Biochemist: The target is a YcgL domain-containing protein from Rhodanobacteraceae. Its sequence is: MIAMHCYVYASLRKADSYLWLARRDAFELLPADLATLLGQLRFALEVDLDEHRRLPLEDARHVLANLRERGWHLQLPPTEGLAGHQPDYHRGPRGDSTH

The starting design is a 94-residue minibinder: SEEERRKRERVTYLLDVFMINMYLVDYEEVRRIARIEDLDEQIRVLRGWANRHLRKHRELLRRGEGLSEEERRDVEDAVEGYEAILRELDEIEA

Backbone model:
């Protein structure tokens, strides 16, 4: 699978939510109700994503599929209930130590 | 000031990188840190957080007991992440 260069934005209205776009600033691709939910967006960073990249809460293949099919993907924070039984350690970014 | 604005942008970038790339959920503490308005306090708290977790994860590796090979690799990755945060904070305050 060829890596896709992605553009990631933080929502200022929906805390800890990030919008991934296949094209920089392509906000016209968002459904109107999603754009309303996210409100103002701040550019956060760029990511080269391939199917082998481990992401915190999601399968990279699903993110790539969304980006290819509709041009966007929404990353939501975990629900508080699911975070109740965390291991005693954290896993960091896979090997690349990002920036 | 302009210098303060640039520092704030670098700290925000660091927090975004962590939020996007964390393999394990610790979003509550990172969320709390991200909401600290005073930049000097935010940097100090983030540094403390990173140091505490760096020590905890290094101790897990030192003891080693009960970790699978995959789990050990994950803990090693976390150590590298906390070390990178601390290095970036040193550069921001240099």
């Amino acid at each position: 699978m060829i890596a896709m260069h992605c553009y990631v934005y933080a929502s200022l209205r929906k805390a800890d939510s990030y919008l991934w776009l296949a094209r920089r600033d392509a906000f016209e691709l968002l459904p109107a109700d999603l754009a309303t939910l996210l409100g103002q967006l701040r550019f956060a960073l760029e990511v080269d994503l391939d199917e082998h990249r481990r992401l915190p809460l999601e399968d990279a293949r699903h993110v790539l599929a969304n980006l290819r099919e509709r041009g966007w993907h929404l990353q939501l924070p975990p629900t508080e209930g699911l975070a109740g039984h965390q291991p005693d350690y954290h896993r960091g970014p896979r090997g690349d130590s990002t920036h | 000031s302009e210098e303060e604005r640039r520092k704030r942008e670098r700290v925000t970038y660091l927090l975004d990188v962590f939020m996007i790339n964390m393999y394990l959920v610790d979003y509550e503490e990172v969320r709390r840190i991200a909401r600290i308005e005073d930049l000097d306090e935010q940097i100090r708290v983030l540094r403390g957080w990173a140091n505490r977790h760096l020590r905890k994860h290094r101790e897990l590796l030192r003891r080693g007991e009960g970790l699978s090979e995959e789990e050990r690799r994950d803990v090693e990755d976390a150590v590298e992440g906390y070390e990178a945060i601390l290095r970036e904070l040193d550069e921001i305050e240099a």

Where does it sit?

Structural biologist: Its first helix lies against target strands carrying Val8, Tyr18, Trp20, Arg42, Ala44 and Leu45, while the following loop and later helices meet the target's loops. All structures and binding effects here are computed, not measured, and may be mistaken. Each step is compared with the baseline, the best design so far.

Biochemist: Would Ile20Ser with Glu28Lys leave binding unaffected?

Structural biologist: No, predicted binding drops. In the first helix, Ile20 nestles against the target's Val8, Tyr18, Trp20 and Leu45, while Glu28, in the second, has no stable partner. The variant cannot be placed reliably, but small, polar serine probably covers that hydrophobic patch poorly.

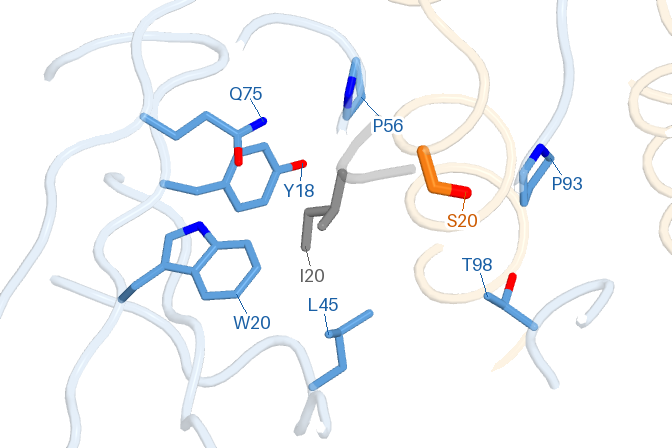
Ile20Ser laid onto the baseline pose near target Tyr18, Trp20 and Leu45, with the old side chain gray, the new orange and target residues blue. Here and below, any dashes link polar atoms that lie close in one sampled model; the text goes by what most predictions agree on, which may be fewer bonds.

Biochemist: Is Thr12Trp with Val75Lys bad news for binding?

Structural biologist: Yes, it is predicted to hurt. Thr12 only grazes target Arg42, and Val75, in the fourth helix, rests on target Tyr89. No dependable pose emerges, so either added bulk or added charge could be responsible.

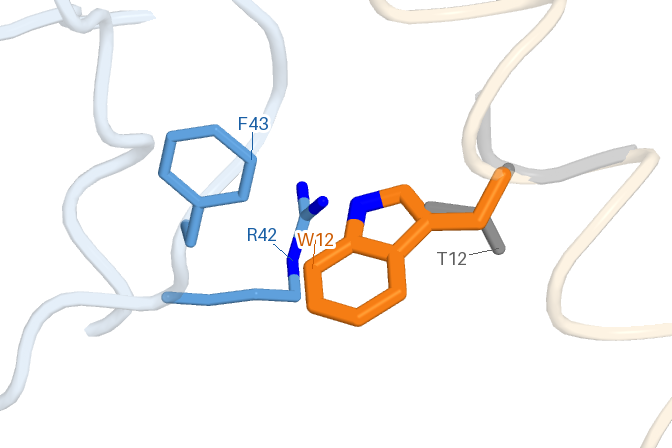
Thr12Trp laid onto the baseline pose near target Arg42 and Phe43.

Biochemist: Tyr13Arg with Glu28Pro would impair recognition. True?

Structural biologist: Not true; modelled recognition stays steady. Tyr13 gives up packing against target Leu45 and His99, and the arginine merely skims target Arg42. Pro28 brushes target Ala83. The tyrosine's contacts seem dispensable, but a tie leaves the baseline in place.

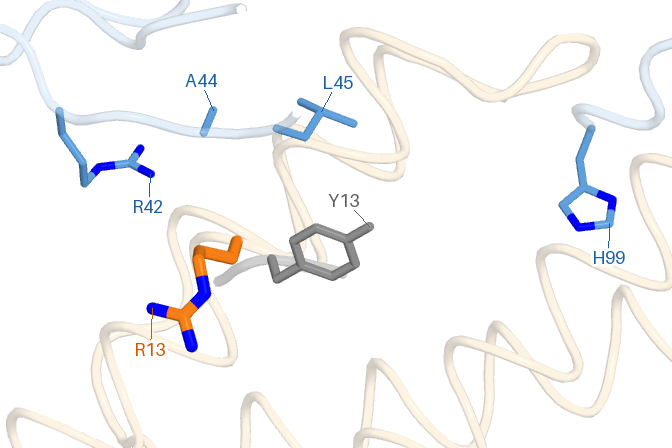
Tyr13Arg near target Arg42, Leu45 and His99.

Biochemist: Does Leu24Ile make the binder stick better?

Structural biologist: No, predicted binding stays roughly where it was. This loop residue trades target Pro87 and Arg91 for target Leu57, so one packing arrangement may substitute for another.

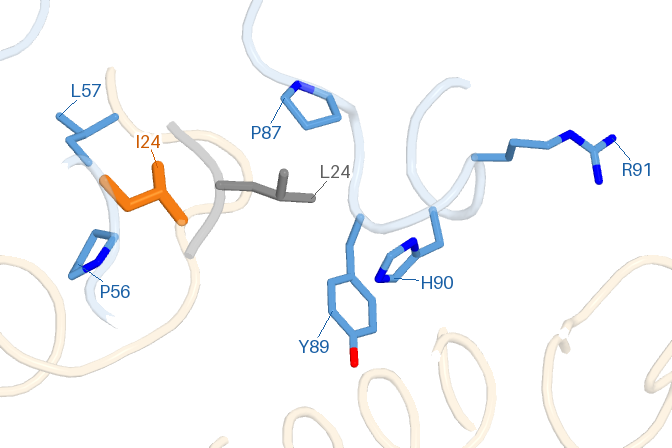
Leu24Ile near target Leu57, Pro87 and Arg91.

Biochemist: Does binding rise after Tyr13His with Met19Arg?

Structural biologist: Yes, it rises in the prediction, and both changes enter the baseline. Met19 simply lies against target Asp16 and Tyr18. Arg19 forms a salt bridge with that aspartate and hydrogen bonds to the tyrosine, plus a backbone hydrogen bond with target Gln75. His13 keeps target Leu45 but loses His99. Arginine's polar links are the likelier explanation, though neither change is tested alone.

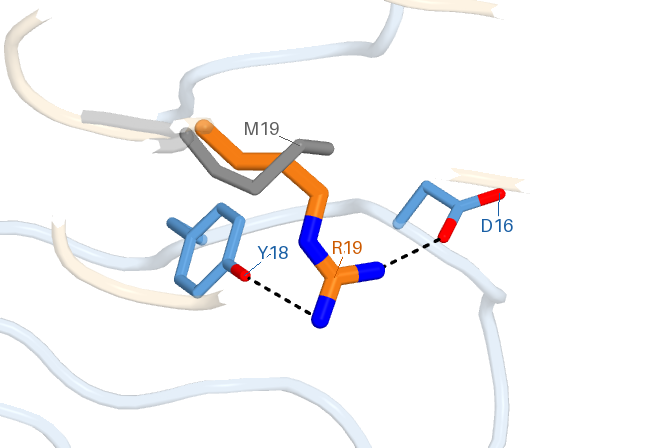
Met19Arg beside target Asp16 and Tyr18.

Biochemist: Would Ile20Val with Asn21Ser leave binding unaffected?

Structural biologist: No, computed binding rises, and both are kept. Val20 touches the same hydrophobic patch, while Ser21 loses asparagine's hydrogen bond to target Arg53 and its contact with Pro93. The binder's His13 now bonds to the backbone of target Ala44, and its Tyr27 meets target Leu57. Smaller side chains may let the helix settle differently.

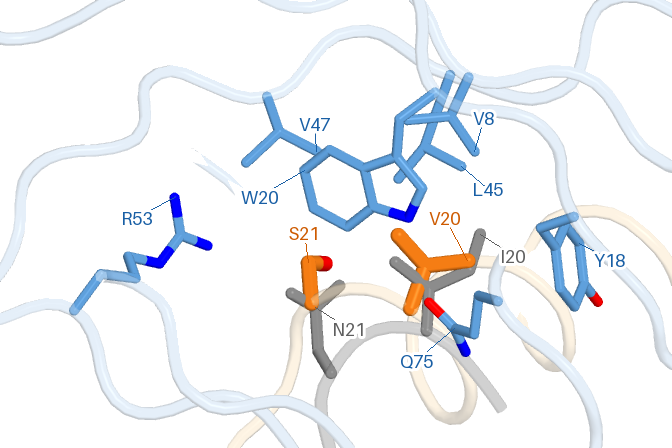
Ile20Val and Asn21Ser near target Tyr18, Trp20, Leu45 and Arg53.

Biochemist: Is Phe18Leu bad news?

Structural biologist: No, predicted binding improves greatly, making this the baseline. Either side chain only grazes target Pro56, so direct contact doesn't explain it. The binder shifts, bringing Leu24 onto target Pro87 and Tyr27 onto target Pro56. Leucine in the first helix may favor that seating indirectly.

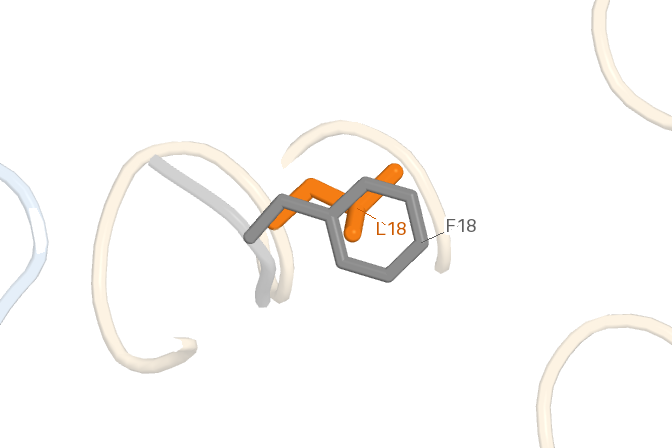
Phe18Leu, with no target residue close enough to draw.

Biochemist: Leu18Asn with Gly66Tyr would impair recognition. True?

Structural biologist: True, modelled recognition suffers badly. Position 18 still skims target Pro56, and loop position 66 has no lasting target contact either way. However, the pose moves and Tyr27 leaves target Pro56. Polar asparagine may disturb the seating that leucine supports.

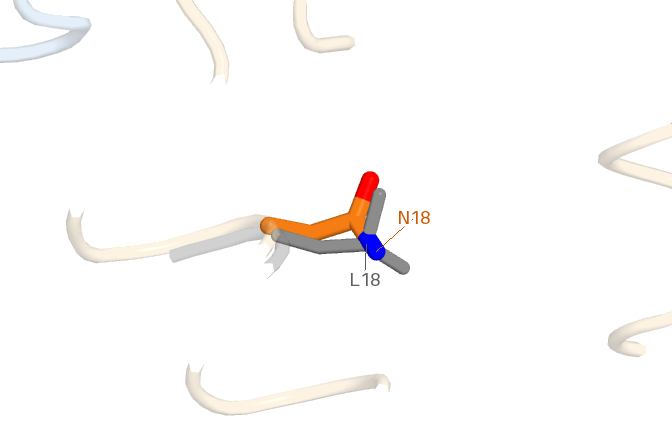
Leu18Asn, with no target residue within drawing range.

Biochemist: Does His13Met with Asp16Glu make it stick better?

Structural biologist: No, predicted binding is far worse, with no reliable placement. In the baseline, binder Asp16 pairs with target Arg42 and hydrogen bonds to target Tyr18. Glutamate keeps the charge but may overreach, and methionine's side chain cannot reproduce histidine's hydrogen bond to target Ala44. Either could matter.

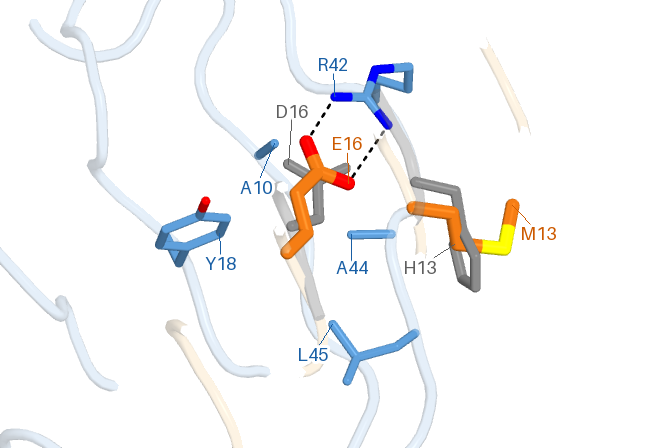
His13Met and Asp16Glu near target Tyr18, Arg42 and Ala44.

Biochemist: Does binding rise after Leu24Ala with Arg63Val?

Structural biologist: No, it is predicted to fall. Alanine loses leucine's packing against target Pro87, and the binder shifts. Position 63, in the third helix, has no stable target partner either way, which points tentatively to the shortened loop side chain.

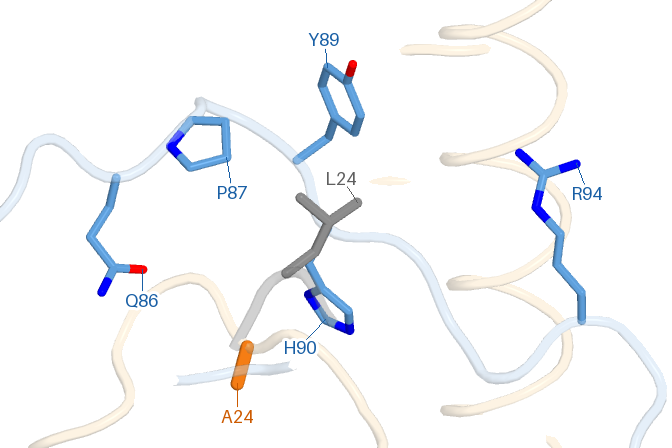
Leu24Ala near target Gln86, Pro87 and His90.

Biochemist: Would Leu24Gln with Asp74Glu leave binding unaffected?

Structural biologist: No, computed binding drops. Glu74 preserves the fourth helix's salt bridge to target Arg54, although binder Glu70 loses its own. Gln24 lets go of target Pro87, and Tyr27 of target Pro56. This again suggests that position 24 prefers a sizeable hydrophobic group.

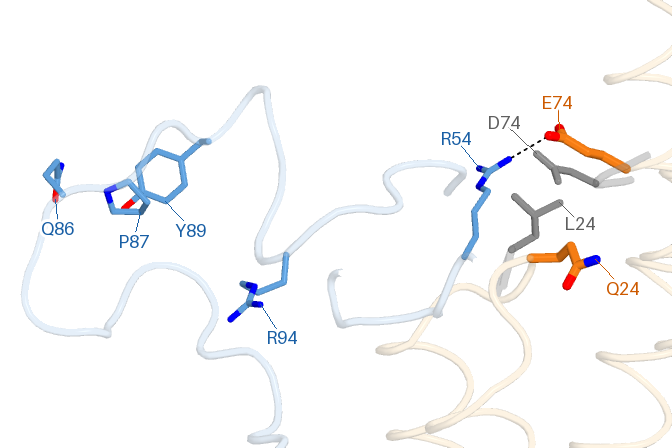
Leu24Gln and Asp74Glu near target Arg54, Pro87 and Tyr89.

Biochemist: Is Asp16Thr with Val25Thr bad news?

Structural biologist: Yes, the predicted loss is large. Thr16 still touches target Tyr18 but loses the hydrogen bond, the Arg42 salt bridge and the Ala44 contact. Loop residue Thr25, like valine, only brushes target Pro56 and Gln86. The pose shifts, and binder Arg19, Leu24 and Tyr27 lose packing. Either change could contribute.

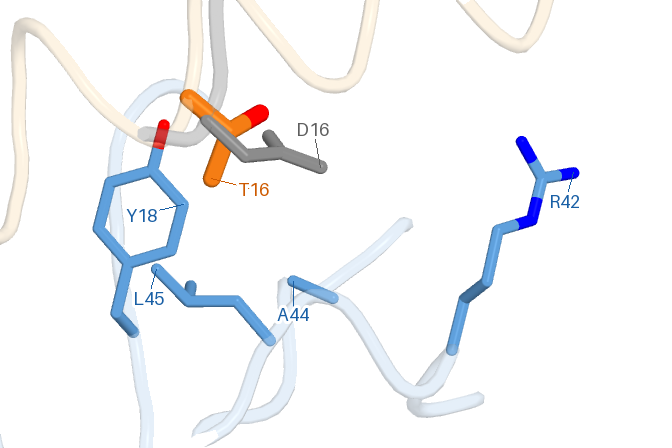
Asp16Thr near target Tyr18, Arg42 and Ala44.

Biochemist: Tyr23Gly with Trp49Tyr would impair recognition. True?

Structural biologist: Not true; predicted recognition improves, and both join the baseline. Tyr23 leans on target Arg54, whereas Gly23 bonds to it backbone to backbone. Ser21 gains a backbone hydrogen bond with target Arg53, and Val25 settles onto target Pro56. Glycine's flexibility may let the loop approach closely. Position 49, in the third helix, makes no steady target contact but could act indirectly.

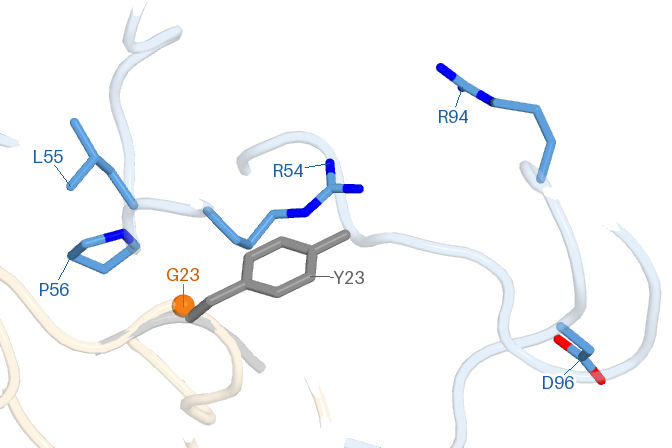
Tyr23Gly beside target Arg54, Leu55 and Pro56.

Biochemist: Does Asp16Trp with Gly66Ser make it stick better?

Structural biologist: No, modelled binding is about the same, so neither is kept. Tryptophan loses aspartate's polar bonds but spreads over target Ala10, Tyr18, Arg42 and Ala44, while position 66 remains unengaged. Broad packing apparently compensates, so the salt bridge doesn't look essential.

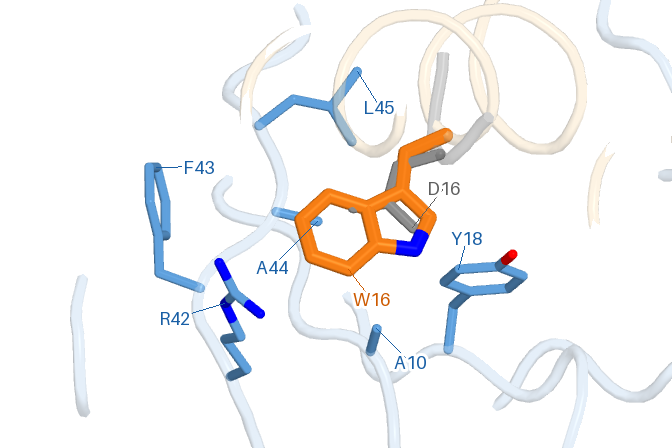
Asp16Trp near target Ala10, Tyr18, Arg42 and Ala44.

Biochemist: Does binding rise after Ser21Ala with Glu71Asp?

Structural biologist: No, the prediction stays flat. Ala21 retains the backbone bond with target Arg53, which needs no hydroxyl. In the fourth helix, Asp71 loses glutamate's contacts with target Tyr89 and Pro93, at little apparent cost.

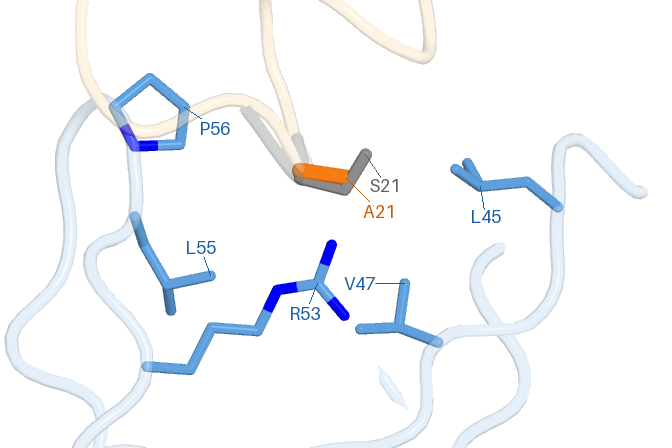
Ser21Ala near target Val47, Arg53 and Leu55.

Biochemist: Would Val20Ile with Glu70Arg leave binding unaffected?

Structural biologist: Yes, predicted binding is essentially unaffected. Isoleucine covers the same patch as valine, and previously unengaged position 70 reaches target His52. Binder His13 and Gly23 lose their hydrogen bonds while packing against target Leu45 and Pro56 grows, perhaps balancing out.

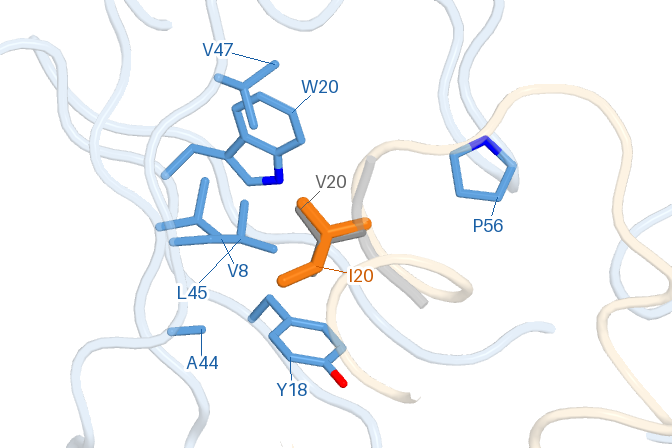
Val20Ile near target Val8, Tyr18, Trp20 and Leu45.

Biochemist: Is Asp16Pro with Glu70Val bad news?

Structural biologist: Yes, computed binding is much worse, and the pose is uncertain. Glu70 has no steady target contact to lose. Proline cannot make aspartate's bonds to target Tyr18 and Arg42, and it lacks the backbone hydrogen a helix needs, making it the likelier cause.

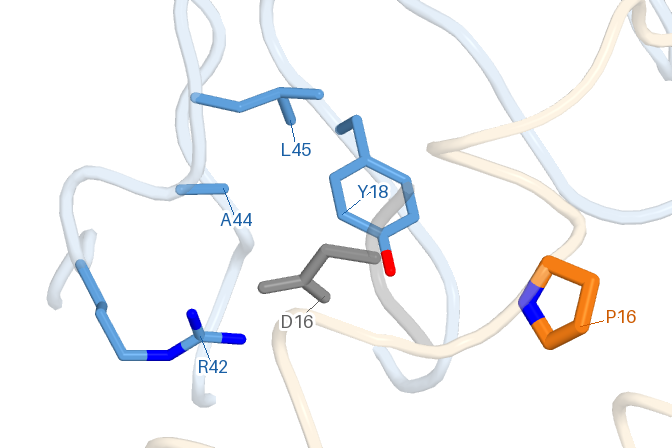
Asp16Pro laid onto the baseline pose near target Tyr18 and Arg42.

Biochemist: Val25Ala with Tyr49Trp would impair recognition. True?

Structural biologist: True, predicted recognition falls sharply. Position 25 leaves target Pro56 for His90, the pose shifts, and binder Arg31 loses its bond to the backbone of target Pro78. Valine may anchor the loop, though position 49, still without a target partner, could contribute.

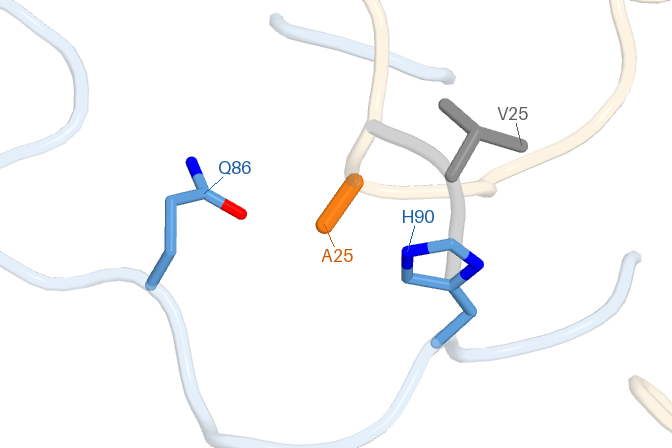
Val25Ala near target Gln86 and His90, with the old binder laid onto the new pose.

Biochemist: Which design is best overall?

Structural biologist: The one carrying Tyr13His, Phe18Leu, Met19Arg, Ile20Val, Asn21Ser, Tyr23Gly and Trp49Tyr. It is predicted to bind far better than the start, with a confidently modelled interface. Its sequence is: SEEERRKRERVTHLLDVLRVSMGLVDYEEVRRIARIEDLDEQIRVLRGYANRHLRKHRELLRRGEGLSEEERRDVEDAVEGYEAILRELDEIEA

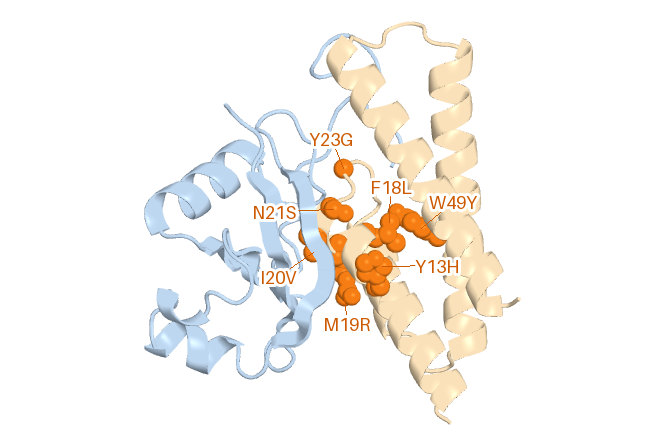
The whole final complex, target pale blue and binder pale orange, with side chains that differ from the start as orange spheres.

Biochemist: So what does this target want from a binder?

Structural biologist: The predictions favor a first helix with valine or isoleucine at 20 on the hydrophobic strands, and Arg19 facing target Asp16 and Tyr18. Binder position 16 works with aspartate's polar bonds or tryptophan's broad packing. Leucine at 18 is the one gain isolated by itself, despite scant target contact.

They also favor a small residue at 21, glycine at 23 for backbone pairing, leucine or isoleucine at 24, and valine at 25. Farther out, binder Arg31 and Asp74 pair with target Asp16 and Arg54, respectively.

They disfavor small polar residues at 18 and 20, alanine or glutamine at 24, alanine or threonine at 25, and glutamate, threonine or proline at 16. Those warnings all come from paired changes, so each remains an inference.